# Editing an antibody against an AraC family ligand binding domain

A tyrosine near the end of the target chain marks this site, alongside tryptophans and several acidic residues. The target is an AraC family ligand binding domain-containing protein from Alphaproteobacteria, possibly just one domain of it, and the binder is an antibody Fv. Every structure and binding effect here is computed, not measured.

Target: MSAIRRVRSSERVFSQIGGPPGTITVSRDVSTKESQSFGVSVGLFENCDMEWTVLYDEYMYILEGTLSLETREGTFDLEPGDGIWLPDGTWMVYRAEFARAVIVVEPVNWREIHGYE

Starting antibody: VH: DVQLQESGPSLVKPSQTLSLTCSVTGDSIINRGWSWIRKFPGNRLEYMGYVGKNGYTYYNPSLKSRISITRDTSKNQYYLDLNSVTTEDTATYYCANRYLDYWGQGTLVTVSA VL: DIVLTQSPATLSVTPGNSVSLSCRASQSVSRLLHWYQQKSHESPRLLIKAAKKLESGIPSRFSGSGSGTDFTLSINSVETEDFGMYFCQQFSREIYTFGGGTKLEIK

Folding the sequences together gives this model.
């Protein structure tokens, strides 16, 4: 059994995964180092307008700010306390002036599965 | 390890529905998404669509409402239905996993009067 | 739709020589591009994942490079079993698309 590991807010280190324009940065609380199933990150969306297709199942929960997701099914505006399910293969555009969200993905090793770095 | 096998008619008349089955062995179909692809005479490949782990489907807009991909988890099979076929639907049809890492053997379907 | 243009359409080579196959995308697909081989009477076989990652079981004489819009599949010292069709495929958009293929044939 892997040891229980607390992630303190003050110890997170964010790295950029998106932009320009703006930035999308993440800190991975649960990665392949801890998990064989889910990954969990905290994401910061700042002045962003990023097109992406998820190669995994994704759930997002908004902690702060607002996040707009344009999809083929329409545009979803998310406020603090809102969540959204994004099935594997969904195309979208992330737009925000500022948002902070919890991001859950499955499988956590999607980069390895798809040969993505 | 995981194997895919297409089955169905090799000849379909114009205006009919082309129906194919993909039988999956070596894994349960609820664990992954699954795709259909076709290869026309002249080596042109076309992605047709998929069914996801949760039953969510996505279809190539070029096929619009003619296509349906369904599954039967108790038989470990998924299906392609293509309505209102014409001779231009003559192709070798393949099943594959969601991201096309591995493919079935393919089955040639000829649409002819 | 993202159009993938492969060149050349046909490439004649003597076994033992090396070749490069080109795939160009009409807009950026980042690294989200696969390479396939299809020999006569066989289904497509994945060679290279995400532009660069050699698939398990594929000989090391195959390699891939590129990102964005320009991609290359290289085969060092072509062997007789390498003759057949080669396709690129993007998975950057929900509607995957394929290149028109390059036929690798004996000179």
């Amino acid at each position: 059994m892997s040891a229980i590991r607390r992630v303190r807010s003050s110890e997170r280190v964010f790295s950029q995964i998106g932009g320009p324009p703006g930035t999308i940065t993440v800190s991975r609380d649960v990665s392949t180092k801890e998990s064989q199933s889910f990954g969990v990150s905290v994401g910061l969306f700042e002045n962003c307008d990023m097109e992406w297709t998820v190669l995994y199942d994704e759930y997002m929960y908004i902690l702060e700010g607002t996040l707009s997701l344009e999809t083929r099914e329409g545009t979803f505006d998310l406020e603090p306390g809102d969540g959204i399910w994004l099935p594997d293969g969904t195309w979208m555009v992330y737009r925000a002036e500022f948002a902070r969200a919890v991001i859950v993905v499955e499988p956590v090793n999607w980069r390895e599965i798809h040969g993505y770095e | 390890d995981v194997q895919l096998q297409e089955s169905g008619p090799s000849l379909v008349k114009p205006s009919q529905t082309l129906s194919l089955t993909c039988s999956v062995t070596g894994d349960s179909i609820i664990n992954r998404g699954w795709s259909w692809i076709r290869k026309f005479p002249g080596n042109r490949l076309e992605y047709m669509g998929y069914v996801g782990k949760n039953g969510y489907t996505y279809y190539n807009p070029s096929l619009k409402s003619r296509i349906s991909i369904t599954r039967d988890t108790s038989k470990n099979q998924y299906y392609l239905d293509l309505n209102s076929v014409t001779t231009e639907d003559t192709a070798t049809y393949y099943c594959a996993n969601r991201y096309l890492d591995y493919w079935g053997q393919g089955t040639l379907v000829t649409v002819s009067a | 739709d993202i159009v993938l243009t492969q060149s050349p359409a046909t490439l004649s080579v003597t076994p033992g020589n090396s070749v490069s196959l080109s795939c160009r995308a009409s807009q950026s697909v980042s690294r989200l591009l696969h390479w396939y081989q299809q020999k006569s009477h066989e289904s497509p076989r994945l060679l290279i994942k995400a532009a660069k990652k050699l698939e398990s079981g594929i000989p090391s004489r195959f390699s891939g490079s590129g990102s964005g819009t320009d991609f290359t599949l290289s085969i060092n010292s072509v062997e007789t079993e390498d003759f057949g069709m080669y396709f690129c495929q993007q998975f950057s958009r929900e509607i995957y698309t394929f290149g028109g293929g390059t036929k690798l044939e004996i000179k």

H: and L: mark the antibody's heavy and light chains, each numbered sequentially; unprefixed residues are the target's. Each mutant is built on and compared with the incumbent, the best design so far.

1. Problem: L:A50, in CDR-L2, rests against G115. Does L:A50L reduce predicted binding? Solution: Yes, sharply, and no reliable pose emerges. Glycine lets a neighbor approach the backbone closely, so there is probably too little room for leucine.

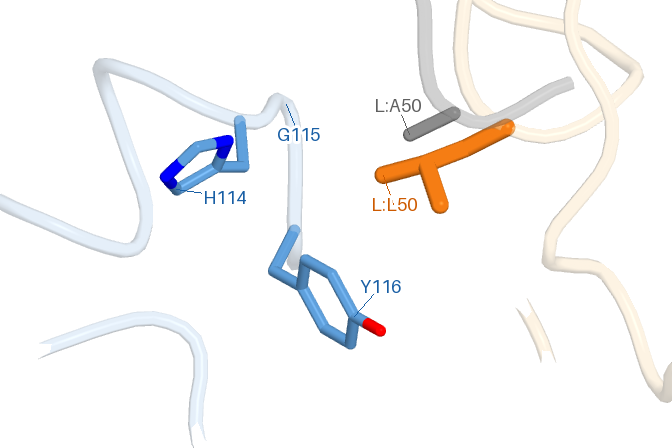
L:A50L near H114, G115 and Y116, with the old side chain gray, the new one orange and target residues blue. Each close-up shows one of several predicted models, with close polar atoms joined by dashes; the description keeps to bonds found in a majority of the models.

2. Problem: L:R31, in CDR-L1, hydrogen-bonds to the G115 backbone and lies against Y116, while L:F91, in CDR-L3, touches L55. Is L:R31G + L:F91Q predicted to bind less or more avidly than the incumbent? Solution: Far less avidly, with no trustworthy pose. Losing arginine's reach or the greasy ring could be responsible; the pair cannot tell us which.

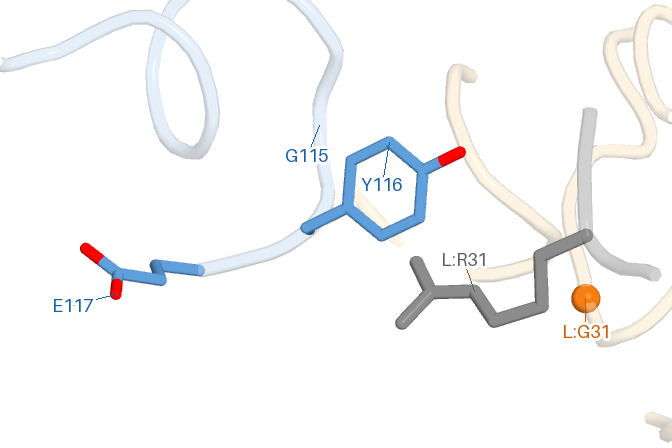
L:R31G near G115, Y116 and E117.

3. Problem: L:E94, in CDR-L3, forms a salt bridge with R72, contacts T90 and W91, and hydrogen-bonds to the W91 backbone. Rate L:E94S: helps, hurts, or neutral? Solution: It hurts predicted binding badly, leaving the pose uncertain. Serine is uncharged and probably too short to replace those interactions.

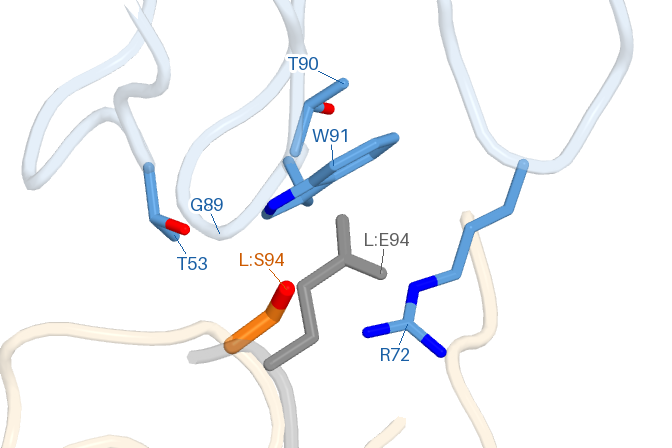
L:E94S near R72, T90 and W91.

4. Problem: Suppose L:F91, which leans on L55, receives the edit L:F91Y. What would happen to binding? Solution: It is predicted to improve, and this mutant becomes the incumbent. Tyrosine keeps the ring against L55. Its hydroxyl finds no evident target partner, so the contacts leave the gain unexplained.

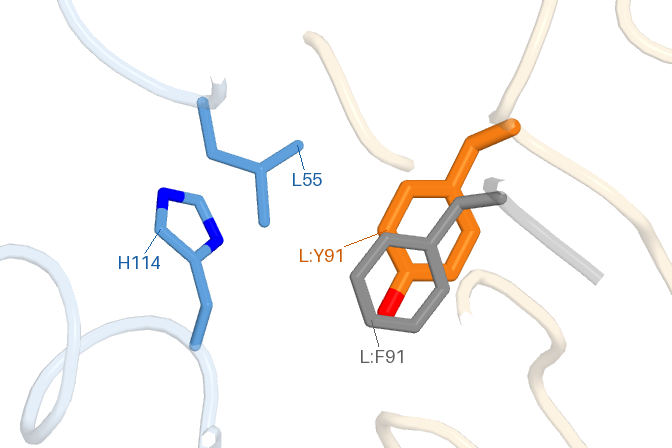
L:F91Y near L55 and H114.

5. Problem: L:Y91 now covers L55. Does L:Y91H reduce predicted binding? Solution: Yes, greatly, and the complex cannot be placed with confidence. Histidine's smaller, more polar ring is probably a poor partner for leucine.

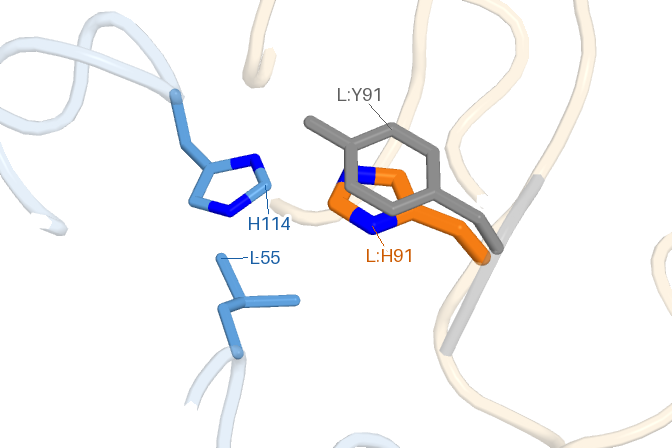
L:Y91H near L55 and H114, overlaid on the earlier pose.

6. Problem: L:S30, in CDR-L1, only grazes W52 and Y116 in the incumbent. Should we expect L:S30Y to bind less or more avidly? Solution: Much less avidly, by prediction, with no dependable pose. Aromatic neighbors might welcome another ring, but a bulky, rigid one may not fit here.

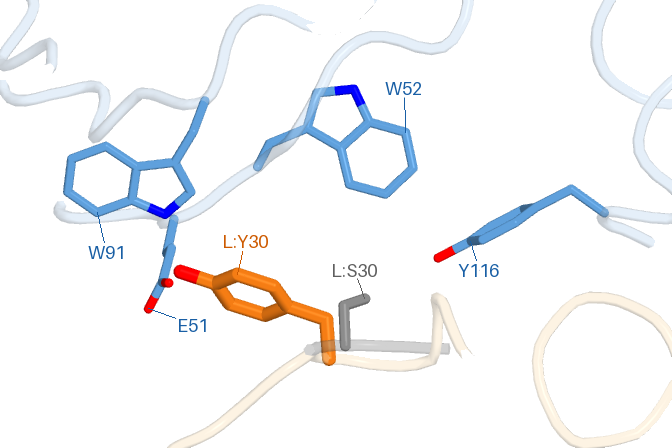
L:S30Y near E51, W52 and Y116, overlaid on the earlier pose.

7. Problem: L:K53, in CDR-L2, lies against G115. Does L:K53F help, hurt, or make no difference? Solution: It hurts considerably in the prediction, and the pose is unresolved. A flexible, charged chain may suit this stretch of backbone better than a stiff ring.

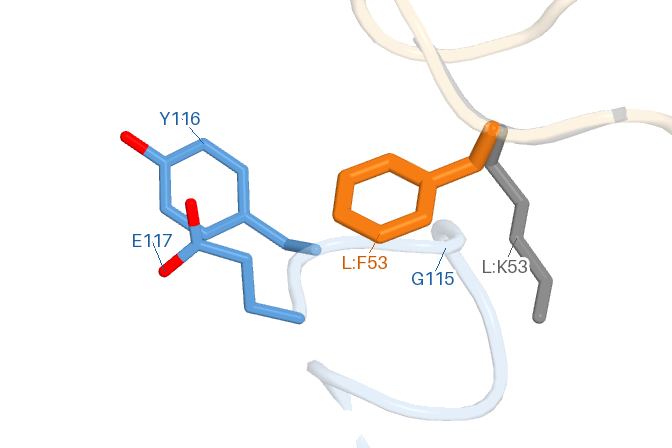
L:K53F near G115, Y116 and E117, overlaid on the earlier pose.

8. Problem: L:L32, in CDR-L1, touches T53, L55 and Y116. What would happen if L:L32M were introduced? Solution: Predicted binding hardly changes, so the incumbent stays. Methionine keeps T53 and L55 and swaps Y116 for W52, while L:A50 picks up Y116. It looks like an even trade between similarly sized hydrophobic side chains.

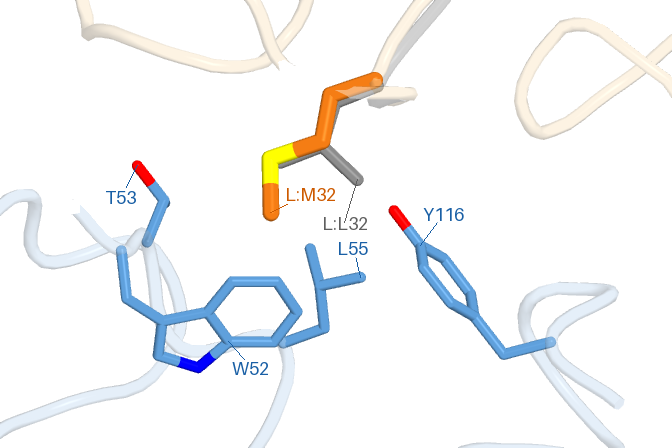
L:L32M near W52, T53, L55 and Y116.

9. Problem: H:R98, in CDR-H3, hydrogen-bonds to the D88 backbone. Does H:R98L weaken modelled binding? Solution: Yes, severely, and no convincing pose remains. Leucine's side chain cannot donate that bond, and losing a positive charge near an aspartate may add to the cost.

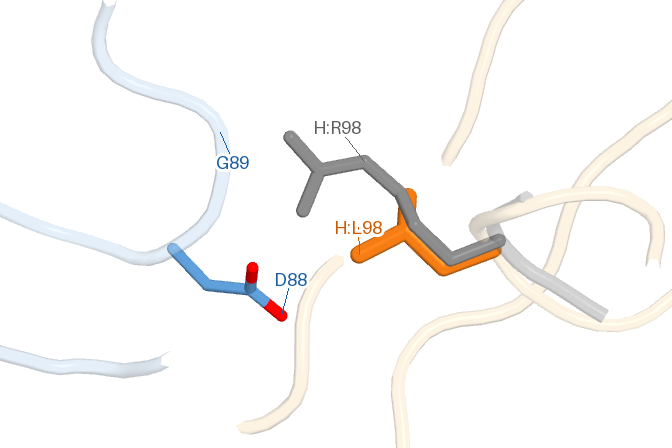
H:R98L near D88 and G89, overlaid on the earlier pose.

10. Problem: L:K53 still meets G115. Is L:K53N expected to bind less or more avidly than the incumbent? Solution: Far less avidly, without a reliable pose. Since both a ring and a short amide fare poorly, lysine's reach, charge or both probably matter.

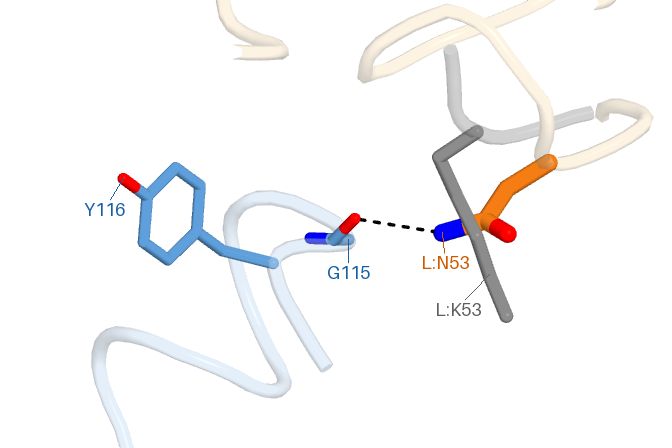
L:K53N near G115 and Y116.

11. Problem: L:R31 bonds to the G115 backbone and flanks Y116. How does L:R31H rate: helpful, harmful, or neutral? Solution: Very harmful to predicted binding, with the pose left in doubt. Histidine is shorter and mostly uncharged, and probably cannot serve both partners as arginine does.

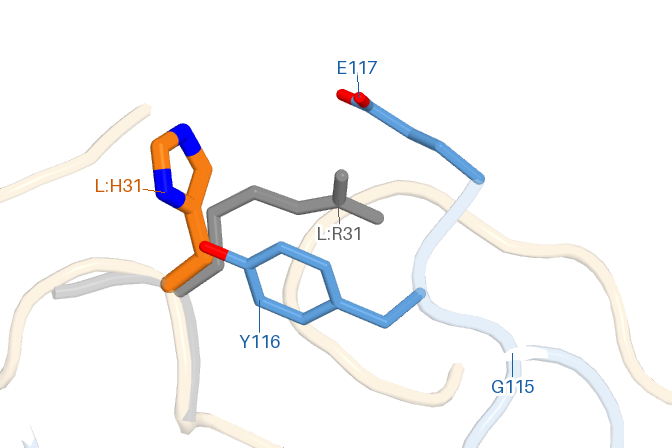
L:R31H near G115, Y116 and E117, overlaid on the earlier pose.

12. Problem: L:S30 just brushes W52 and Y116. Suppose we introduce L:S30Q: what happens to binding? Solution: It is predicted to improve, giving a new incumbent. Glutamine contacts E51 and W52, and hydrogen-bonds to the T53 side chain and the W52 and T53 backbone. L:A50 also gains Y116. A slender, flexible amide can apparently reach this strand where serine falls short and tyrosine crowds.

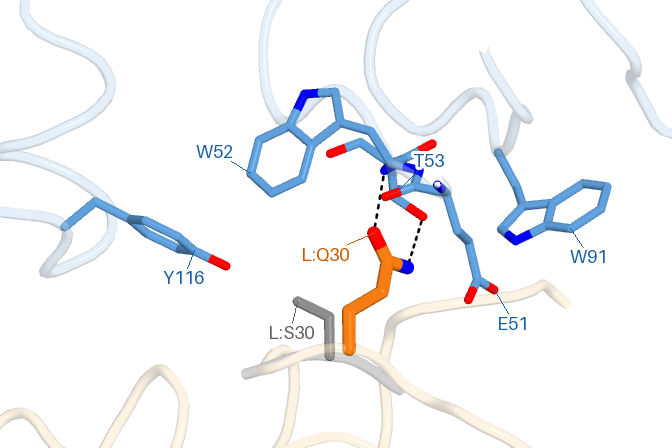
L:S30Q near E51, W52 and T53.

13. Problem: L:L32 touches T53, L55 and Y116, and L:S92, in CDR-L3, hydrogen-bonds to T53 through its own backbone. Does L:L32M + L:S92L reduce predicted binding? Solution: No, it increases it, and both edits carry forward. L:M32 meets W52, T53 and L55, while L:L92 keeps the backbone bond and adds packing against E51 and W91. L:Q30 trades contacts along the strand for a bond to the E51 backbone, H:Y58 gains R72, and L:A50 meets G115. Methionine alone was neutral earlier, which hints at leucine's added hydrophobic surface, but L:S92L is never tested alone.

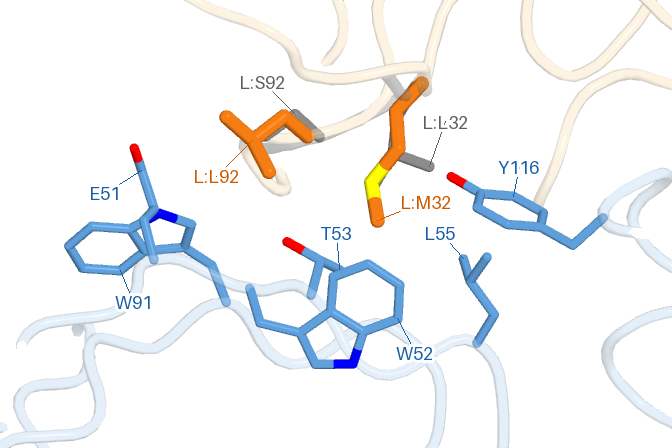
L:L32M + L:S92L near E51, W52, T53, L55 and W91.

14. Problem: L:Y91 sits against L55. Is L:Y91L predicted to bind less or more avidly? Solution: Much less avidly. Leucine loses L55 and only skims T53. L:M32 lets go of T53, and H:R98 shifts its backbone bond from D88 to G89. Hydrophobicity alone seems insufficient; reaching L55 probably takes a broad, six-membered aromatic ring.

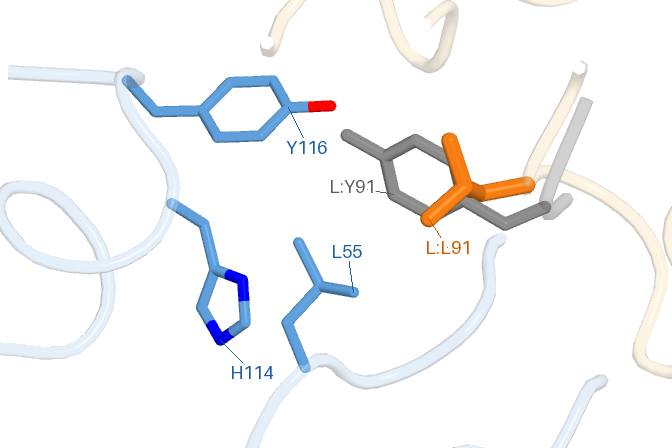
L:Y91L near L55, H114 and Y116.

15. Problem: H:Y50, in CDR-H2, now hydrogen-bonds to R72, and L:Q30 to the E51 backbone. Rate H:Y50R + L:Q30R: helps, hurts, or neutral? Solution: It hurts predicted binding heavily. H:R50 leaves R72 for the G89 backbone, while L:R30 keeps the E51 bond and touches M50 and W52. H:R98 trades its D88 backbone bond for a salt bridge, H:Y99 loses its bond to G89, and L:M32 loses T53. Repulsion between H:R50 and R72 is plausible, but neither edit is isolated.

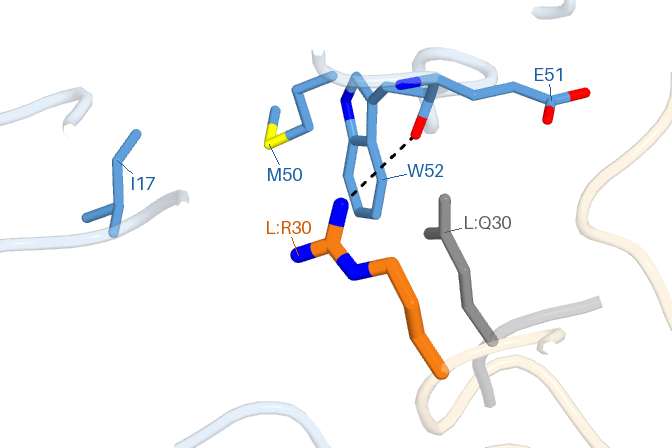
L:Q30R near M50, E51 and W52.

The best design is mutant 13, carrying L:S30Q + L:L32M + L:F91Y + L:S92L. Its interface is modelled with confidence, and its predicted binding is far better than the start's.

Final antibody: VH: DVQLQESGPSLVKPSQTLSLTCSVTGDSIINRGWSWIRKFPGNRLEYMGYVGKNGYTYYNPSLKSRISITRDTSKNQYYLDLNSVTTEDTATYYCANRYLDYWGQGTLVTVSA VL: DIVLTQSPATLSVTPGNSVSLSCRASQSVQRMLHWYQQKSHESPRLLIKAAKKLESGIPSRFSGSGSGTDFTLSINSVETEDFGMYFCQQYLREIYTFGGGTKLEIK

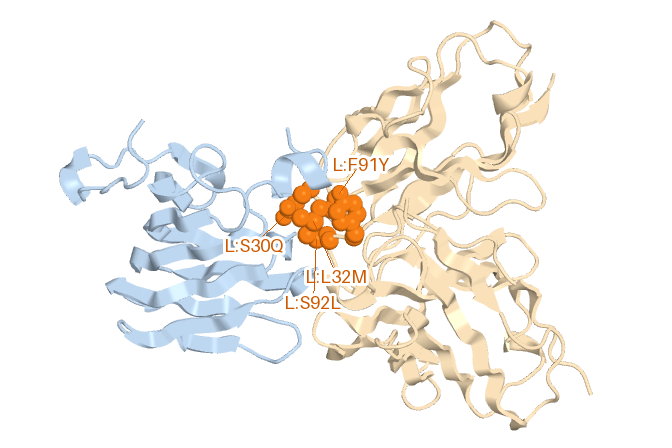
The whole final complex, with the target pale blue, the binder pale orange and the changed side chains as orange spheres.

What does this target want? The predictions favor a six-membered aromatic ring at L:91 against L55, preferably tyrosine, and a flexible amide at L:30 beside the E51 strand. L:32 accepts leucine or methionine, with methionine favored in combination with leucine at L:92, next to W91.

They also favor keeping the long charged residues: L:E94 at R72, H:R98 at D88, and L:R31 and L:K53 around G115, with a small L:A50 nearby. H:Y99 against L55, D88 and H114, and the salt bridges from H:K53 to D57 and L:R93 to E51, persist but are untested.

Avoid shortening or neutralizing those charged side chains, adding bulk at L:50, placing tyrosine at L:30 or histidine or leucine at L:91, and introducing arginines together at H:50 and L:30.